Scientist: The target is the flagellar secretion chaperone FliS from Candidatus Caldatribacterium: MNAYGAMLVRNYQENSVNTASPVRLVVLLYQGAIRALRLAGCYFQDGDSVKAHSEVLQAEKIVLELIGALNFKEGGEIARNLFQLYQFILKQCALVEAESARELIPSLVRILEGLKEAWQEIEKNGPKITGSV

The starting minibinder is: SDDDEEIFSKLDPEGKELVRRLRAASRAFMKAVDEDDPNAPEAALELVKALKEFARSMIERFEHFRKAAQ

A model of the two together, with the target as the first chain:
């Protein structure tokens, strides 16, 4: 790893330790959306439609925040792929709301979990300065 | 897209293969959504898998992912 790459890794790690980094905030948003959808699934099973719909709405609000956080100029292909996935998630949430298509919730949770894991990989395994690299 | 192709051209062979797989998964997903294909959720998961592989295997690409979250 060249000196420029080593400097970037060090700056990333220091930001993650001292303040919530942009990646950390995105991971927290994913966690919130996943939690809301899991709760919605539980409330649907319990017959509590009011609470189930409230949790689906919360997940939708979080996904809208994720869309608003996209940087298409700097993020390129990644930002466009995330946008398409977020729009798909919102479409599926609308079906849960309008058609009681609660069977869609497990796939939405899996999609969001996979995306969260991608960001966690960057947060945990991003470039590091070590003697062995 | 011109910026995307500039980045692509500078990748090593492994990075280029990951981008090709990402692009193929993206096309399959968008097609499934456009056609209301009942397999759209599986296509979304394949796109997510491609995004995870890209993120895991390329340290210098973390700036690209981080900027997409802004």
């Amino acid at each position: 790893m060249n000196a420029y790459g080593a400097m970037l890794v060090r700056n990333y790690q220091e930001n993650s330790v001292n303040t919530a980094s942009p990646v950390r905030l995105v991971v927290l948003l994913y966690q919130g959306a996943i939690r809301a959808l899991r709760l919605a699934g539980c409330y649907f099973q319990d017959g509590d439609s009011v609470k189930a719909h409230s949790e689906v709405l919360q997940a939708e609000k979080i996904v809208l925040e994720l869309i608003g956080a996209l940087n298409f100029k700097e993020g390129g292909e990644i930002a466009r792929n995330l946008f398409q996935l977020y729009q798909f998630i919102l479409k599926q949430c609308a079906l849960v709301e309008a058609e009681s298509a609660r069977e869609l919730i497990p796939s939405l949770v899996r999609i969001l979990e996979g995306l969260k894991e991608a960001w966690q990989e960057i947060e945990k395994n991003g470039p590091k300065i070590t003697g062995s690299v | 897209s011109d910026d995307d192709e500039e980045i692509f051209s500078k990748l090593d062979p492994e990075g280029k293969e990951l981008v090709r797989r990402l692009r193929a998964a993206s096309r399959a997903f968008m097609k499934a959504v456009d056609e209301d294909d009942p397999n759209a959720p599986e296509a979304a998961l394949e796109l997510v898998k491609a995004l995870k592989e890209f993120a895991r295997s390329m340290i210098e690409r973390f700036e690209h992912f981080r900027k997409a979250a802004q």

Colleague: Every structure here, and every gain, loss or tie, is a computed estimate rather than a measurement.

Scientist: What does F62R do?

Colleague: It comes out ahead in the prediction and becomes the parent, the design that later changes build on. In the binder's fourth helix, arginine rests against the target's Pro127, as phenylalanine did. A charged side chain may suit this spot, but the contacts don't explain the gain.

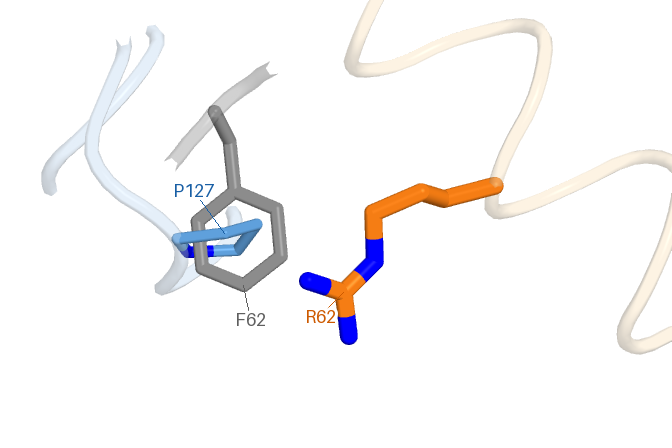
F62R beside the target's Pro127, with the old side chain gray, the new one orange and target residues blue. The close-ups each come from a single predicted structure, whose polar contacts are dashed; the text counts only contacts that most of the models share.

Scientist: And M58G/K67L?

Colleague: The pair also comes out ahead, and both changes are kept. Loop position 58 has no lasting target contact before or after. In helix four, Leu67 grazes the target's Val26 and Ala69, where lysine had no steady partner. The binder repositions, its Ala55 reaching the target's Ala118 while its Arg56 loses a salt bridge to Glu121. Glycine's flexibility or leucine's hydrophobicity could be responsible.

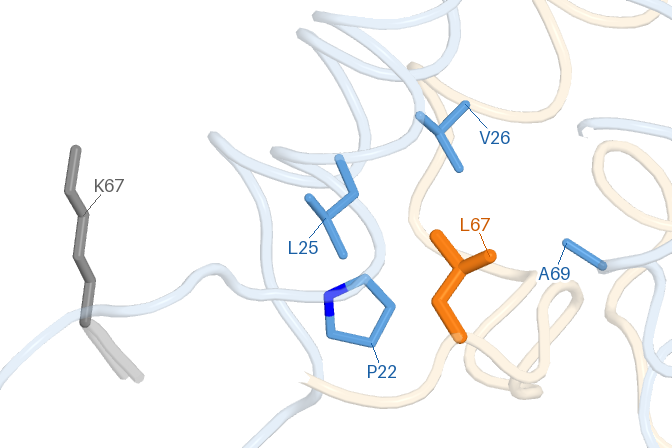
K67L with the target's Pro22, Leu25, Val26 and Ala69.

Scientist: How about L47V/R66K?

Colleague: The prediction puts it level with the parent, which stays. In helix three, the smaller valine retains leucine's contact with the target's Leu85. In helix four, lysine only brushes the target's Asn71, which arginine lay against. Both changes preserve the general chemistry.

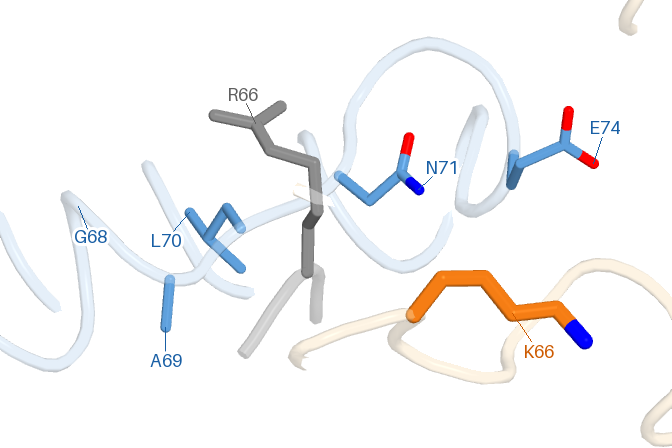
R66K near the target's Ala69, Asn71 and Glu74.

Scientist: What happens with S26F?

Colleague: It comes out about even. Ser26, in helix two, hydrogen-bonds to the target's Asn81, whereas phenylalanine lies against Asn81 and Gln84. The added packing may offset the lost bond.

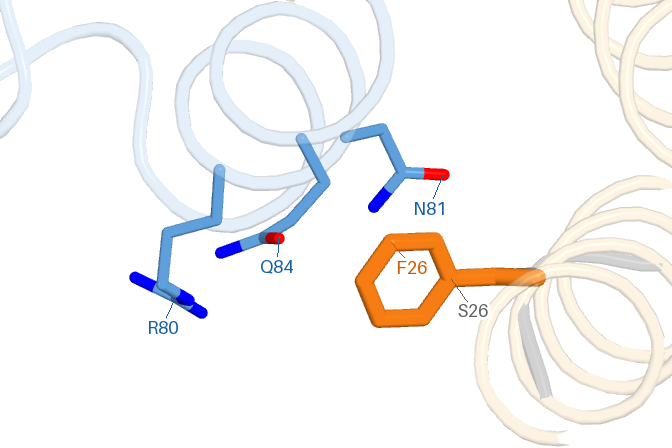
S26F with the target's Arg80, Asn81 and Gln84.

Scientist: And R61Q?

Colleague: It ties with the parent. Neither side chain at this helix-four position keeps a target contact. The pose moves, bringing the binder's Arg62 and Arg66 onto the target's Ile122 and parting its Leu51 from Ile78, without net benefit.

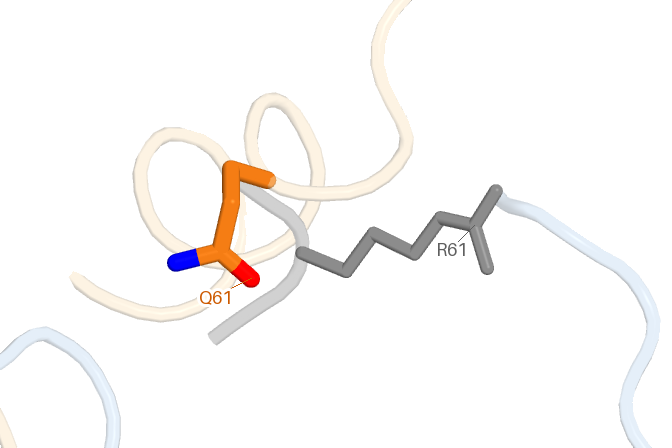
R61Q, with no target residue near enough to draw.

Scientist: What about reversing a charge with R66E?

Colleague: The prediction is essentially unchanged. Glutamate gives up arginine's contact with the target's Asn71 and skims Val23, Trp119 and Ile122. In this parent, positive charge there seems dispensable.

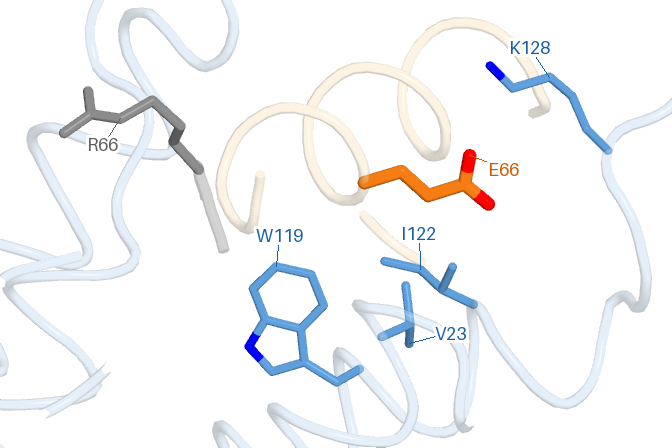
R66E near the target's Val23, Trp119, Ile122 and Lys128.

Scientist: What does Q70V do?

Colleague: This variant comes out ahead in the prediction and becomes the parent. Glutamine at the binder's tail end had no steady partner. Valine nestles against the target's Ala69 and Asn71, and its backbone hydrogen-bonds to that alanine's backbone. The pose adjusts, with the binder's Arg62 and Arg66 meeting the target's Ile122, and its Leu67 meeting Glu74. Valine favors an extended backbone, which may help anchor the tail.

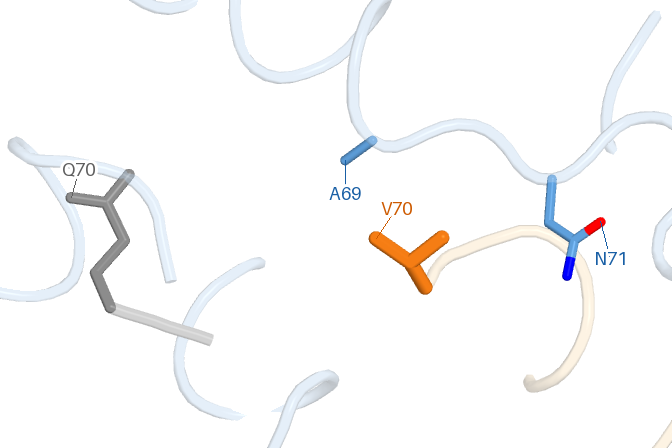
Q70V with the target's Ala69 and Asn71.

Scientist: And R23N?

Colleague: It comes out behind. Arg23, in helix two, forms a salt bridge with the target's Glu77, which the short, neutral asparagine hardly reaches. The binder's Asp4 also stops packing against Glu77. Losing the charge pair is the likely cost.

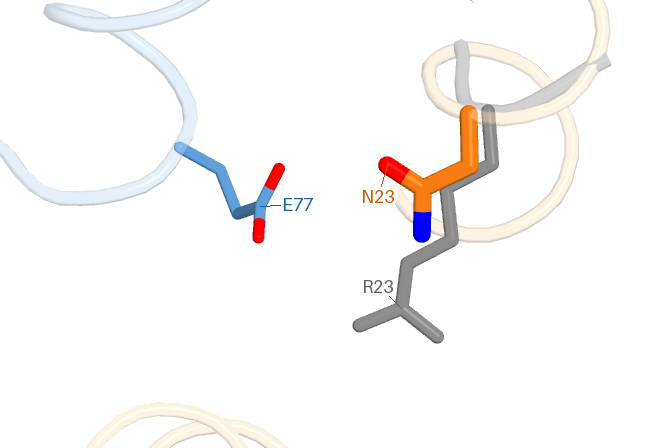
R23N with the target's Glu77.

Scientist: How does R56H fare?

Colleague: About even with the parent. Histidine in helix three leans on the target's Glu121 just as arginine does. The parent has no salt bridge there to lose, which may explain the tolerance.

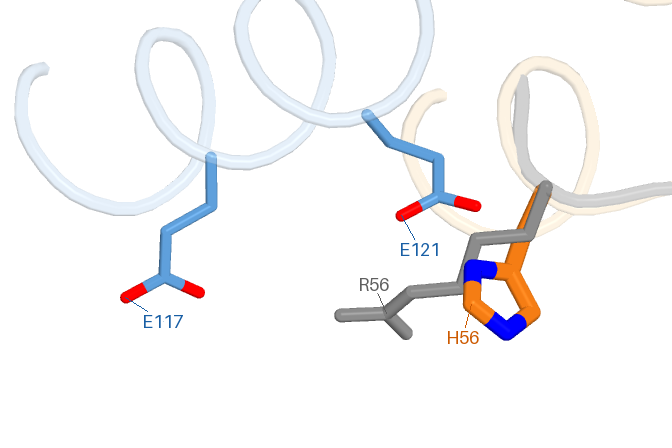
R56H with the target's Glu117 and Glu121.

Scientist: What about F65I?

Colleague: The prediction puts it behind. Phe65, in helix four, spans the target's Ile78, Ala118, Trp119 and Ile122. Isoleucine misses Ala118, and the binder's Val70 loses both its backbone bond and its packing with the target's Ala69. The broad ring probably fills this hydrophobic patch better and steadies the tail.

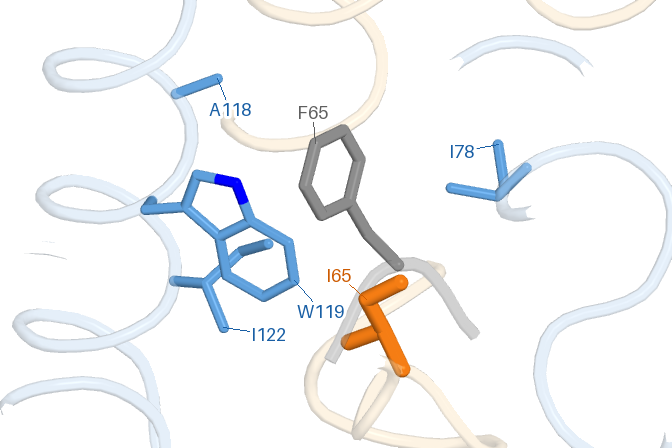
F65I with the target's Ile78, Ala118, Trp119 and Ile122.

Scientist: And D4H?

Colleague: That variant comes out behind. Asp4, in helix one, makes a salt bridge with the target's Arg80 and a hydrogen bond to the backbone of Glu77. Histidine loses both and just rests on Gly76. Those bonds appear to outweigh aspartate's closeness to the negative Glu77 side chain.

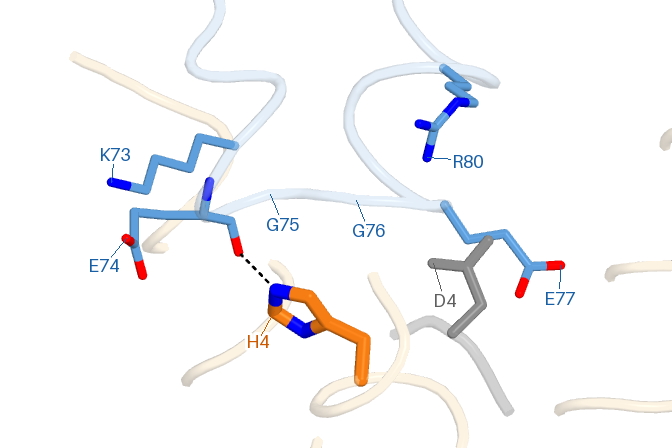
D4H near the target's Gly76, Glu77 and Arg80.

Scientist: What comes of A40V/R66A?

Colleague: Together they fall behind in the prediction. Val40, in helix three, still touches the target's Phe88, but the binder's Val33 loses that ring and its Asp36 loses a salt bridge to Lys91. Arg66 lay against the target's Val23, Ile122 and Pro127, whereas alanine only grazes Trp119 and Ile122. Crowding at 40, lost packing at 66, or both could be the cause.

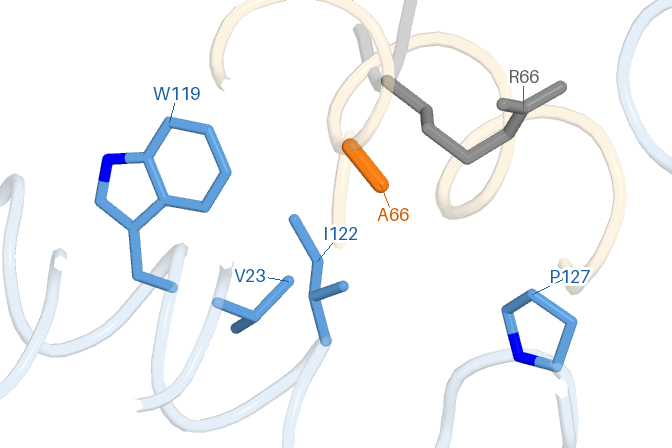
R66A with the target's Val23, Trp119, Ile122 and Pro127.

Scientist: And R62F/V70D?

Colleague: This pair comes out behind the parent. The restored phenylalanine exchanges arginine's contacts with the target's Ile122 and Asn125 for Val23, Ile122, Gly126 and Pro127. Aspartate loses all of Val70's contacts, and as the pose moves, the binder's Phe65 leaves the target's Ala118 and Ile122. Both changes remove earlier gains, so either could matter.

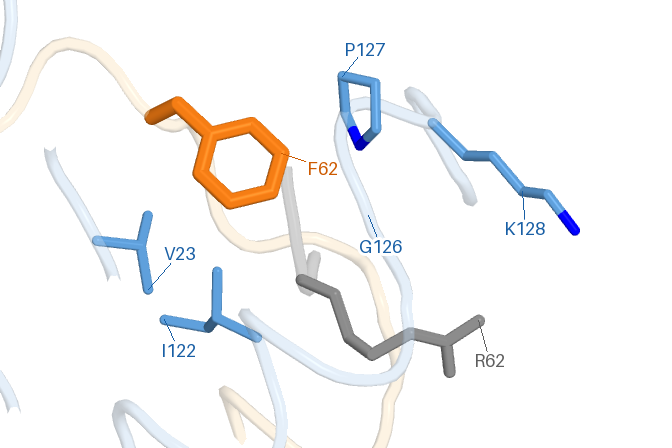
R62F near the target's Val23, Ile122, Gly126 and Pro127.

Scientist: What about R23A?

Colleague: It comes out behind in the prediction. Alanine loses the salt bridge to the target's Glu77 and finds no other partner. As with asparagine, this suggests the position needs reach and positive charge.

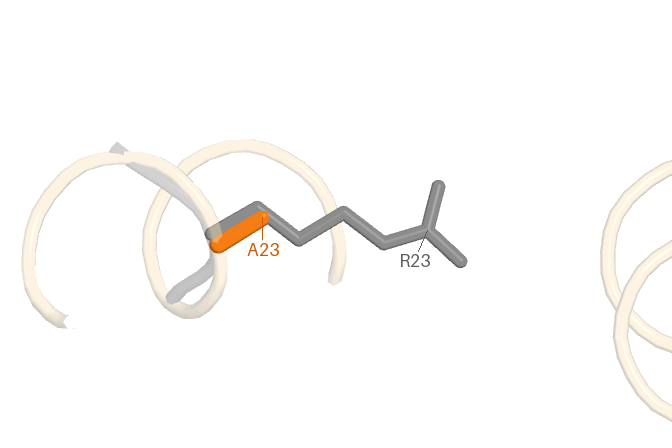
R23A, with no target residue within drawing range.

Scientist: How does L67A compare?

Colleague: It finishes level, so leucine stays. Alanine keeps the contact with the target's Glu74 and adds a hydrogen bond between its backbone and that of Gly75. Leucine's bulk seems unnecessary in this parent.

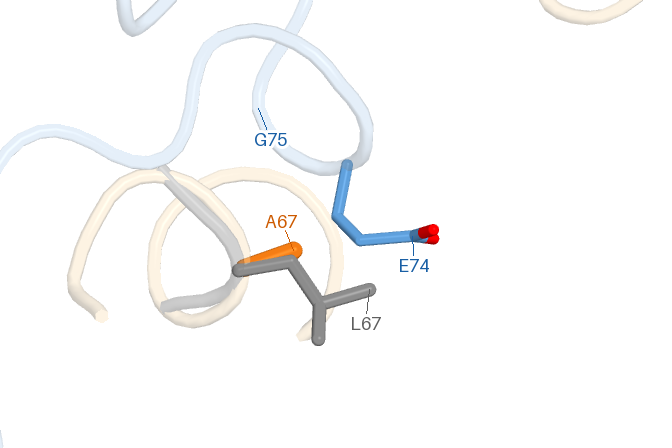
L67A with the target's Glu74 and Gly75.

Scientist: And R23M/L45I?

Colleague: The prediction places it behind. Methionine is long but uncharged, and makes only glancing contact with the target's Glu77. In helix three, Ile45 keeps leucine's contact with the target's Arg110 but loses Ile111. The missing salt bridge fits the other results at 23, though isoleucine may contribute.

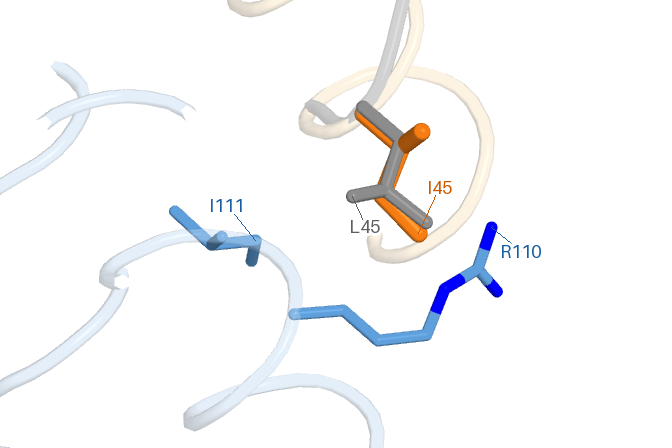
L45I with the target's Arg110 and Ile111.

Scientist: What does F54W do?

Colleague: It comes out even. Both rings, in helix three, sit against the target's Ile78. The larger one apparently fits but finds no extra partner.

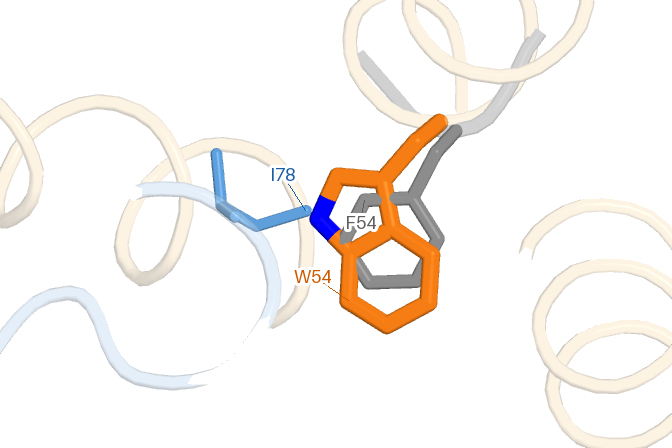
F54W with the target's Ile78.

Scientist: And F29Y?

Colleague: It comes out behind. In helix two, tyrosine keeps phenylalanine's contacts with the target's Gln84, Leu85 and Phe88 and adds a hydrogen bond to the Gln84 backbone. However, the binder's Val33 loses Phe88. Accommodating the polar hydroxyl may cost more than the bond returns.

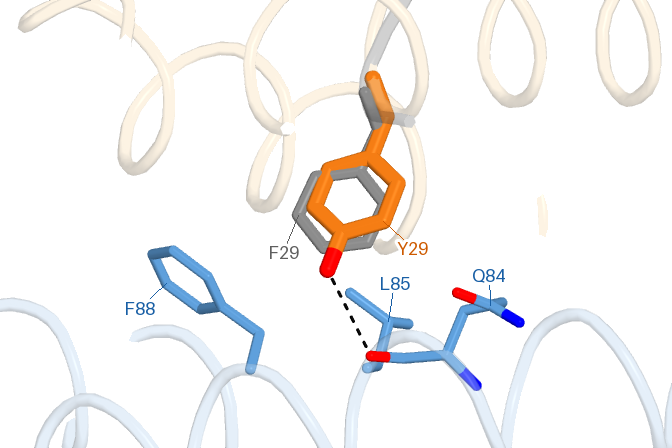
F29Y with the target's Gln84, Leu85 and Phe88.

Scientist: What about A44R/A68G?

Colleague: It comes out far behind, and the prediction cannot place the binder reliably. In the parent, Ala44 in helix three tucks against the target's Phe88 and Ile111. Ala68 in helix four touches the target's Ile78 and Ala79 and shares a backbone hydrogen bond with Asn71. Arginine could force bulk and charge into a hydrophobic spot, and glycine could loosen the tail, but their effects can't be separated.

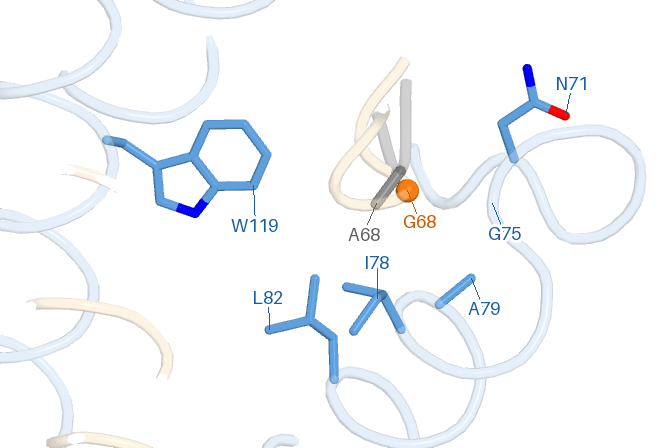
A68G near the target's Asn71, Ile78, Ala79 and Trp119.

Scientist: Which design is best overall?

Colleague: The one carrying M58G/F62R/K67L/Q70V, which comes out far ahead of the start, with a confidently predicted interface: SDDDEEIFSKLDPEGKELVRRLRAASRAFMKAVDEDDPNAPEAALELVKALKEFARSGIERREHFRLAAV

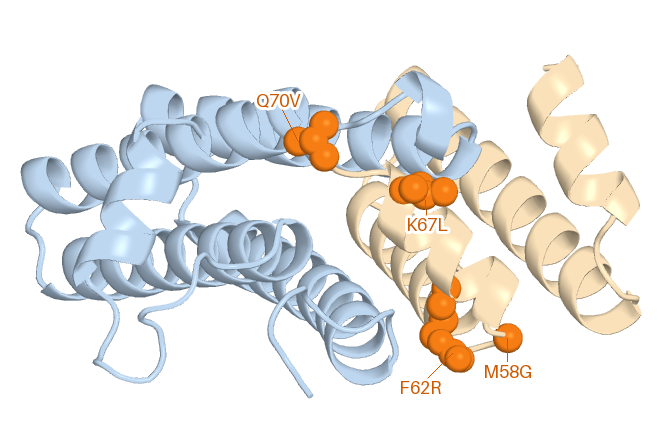
The final complex, with the target pale blue, the binder pale orange and side chains that differ from the start as orange spheres.

Scientist: So what does this target want from a binder?

Colleague: The predictions favor hydrophobic coverage of two patches. Around the target's Leu85, Phe88 and Ile111, that means phenylalanine at binder position 29, with Val33, Leu45 and Val48 nearby and probably small residues at 40 and 44. Around the target's Ile78, Trp119 and Ile122, it means phenylalanine at 65 and either phenylalanine or tryptophan at 54.

They also favor two charge pairs, binder Arg23 with the target's Glu77 and binder Asp4 with its Arg80, along with arginine at 62 and valine at 70 to hold the tail against the target's Ala69 and Asn71. Binder positions 26, 56, 61 and 67 tolerate the alternatives tried.

The predictions argue against neutralizing either charge pair, shrinking Phe65 or adding a hydroxyl at 29. Enlarging the alanines beside the target's Phe88 also looks risky, though that evidence comes only from paired changes.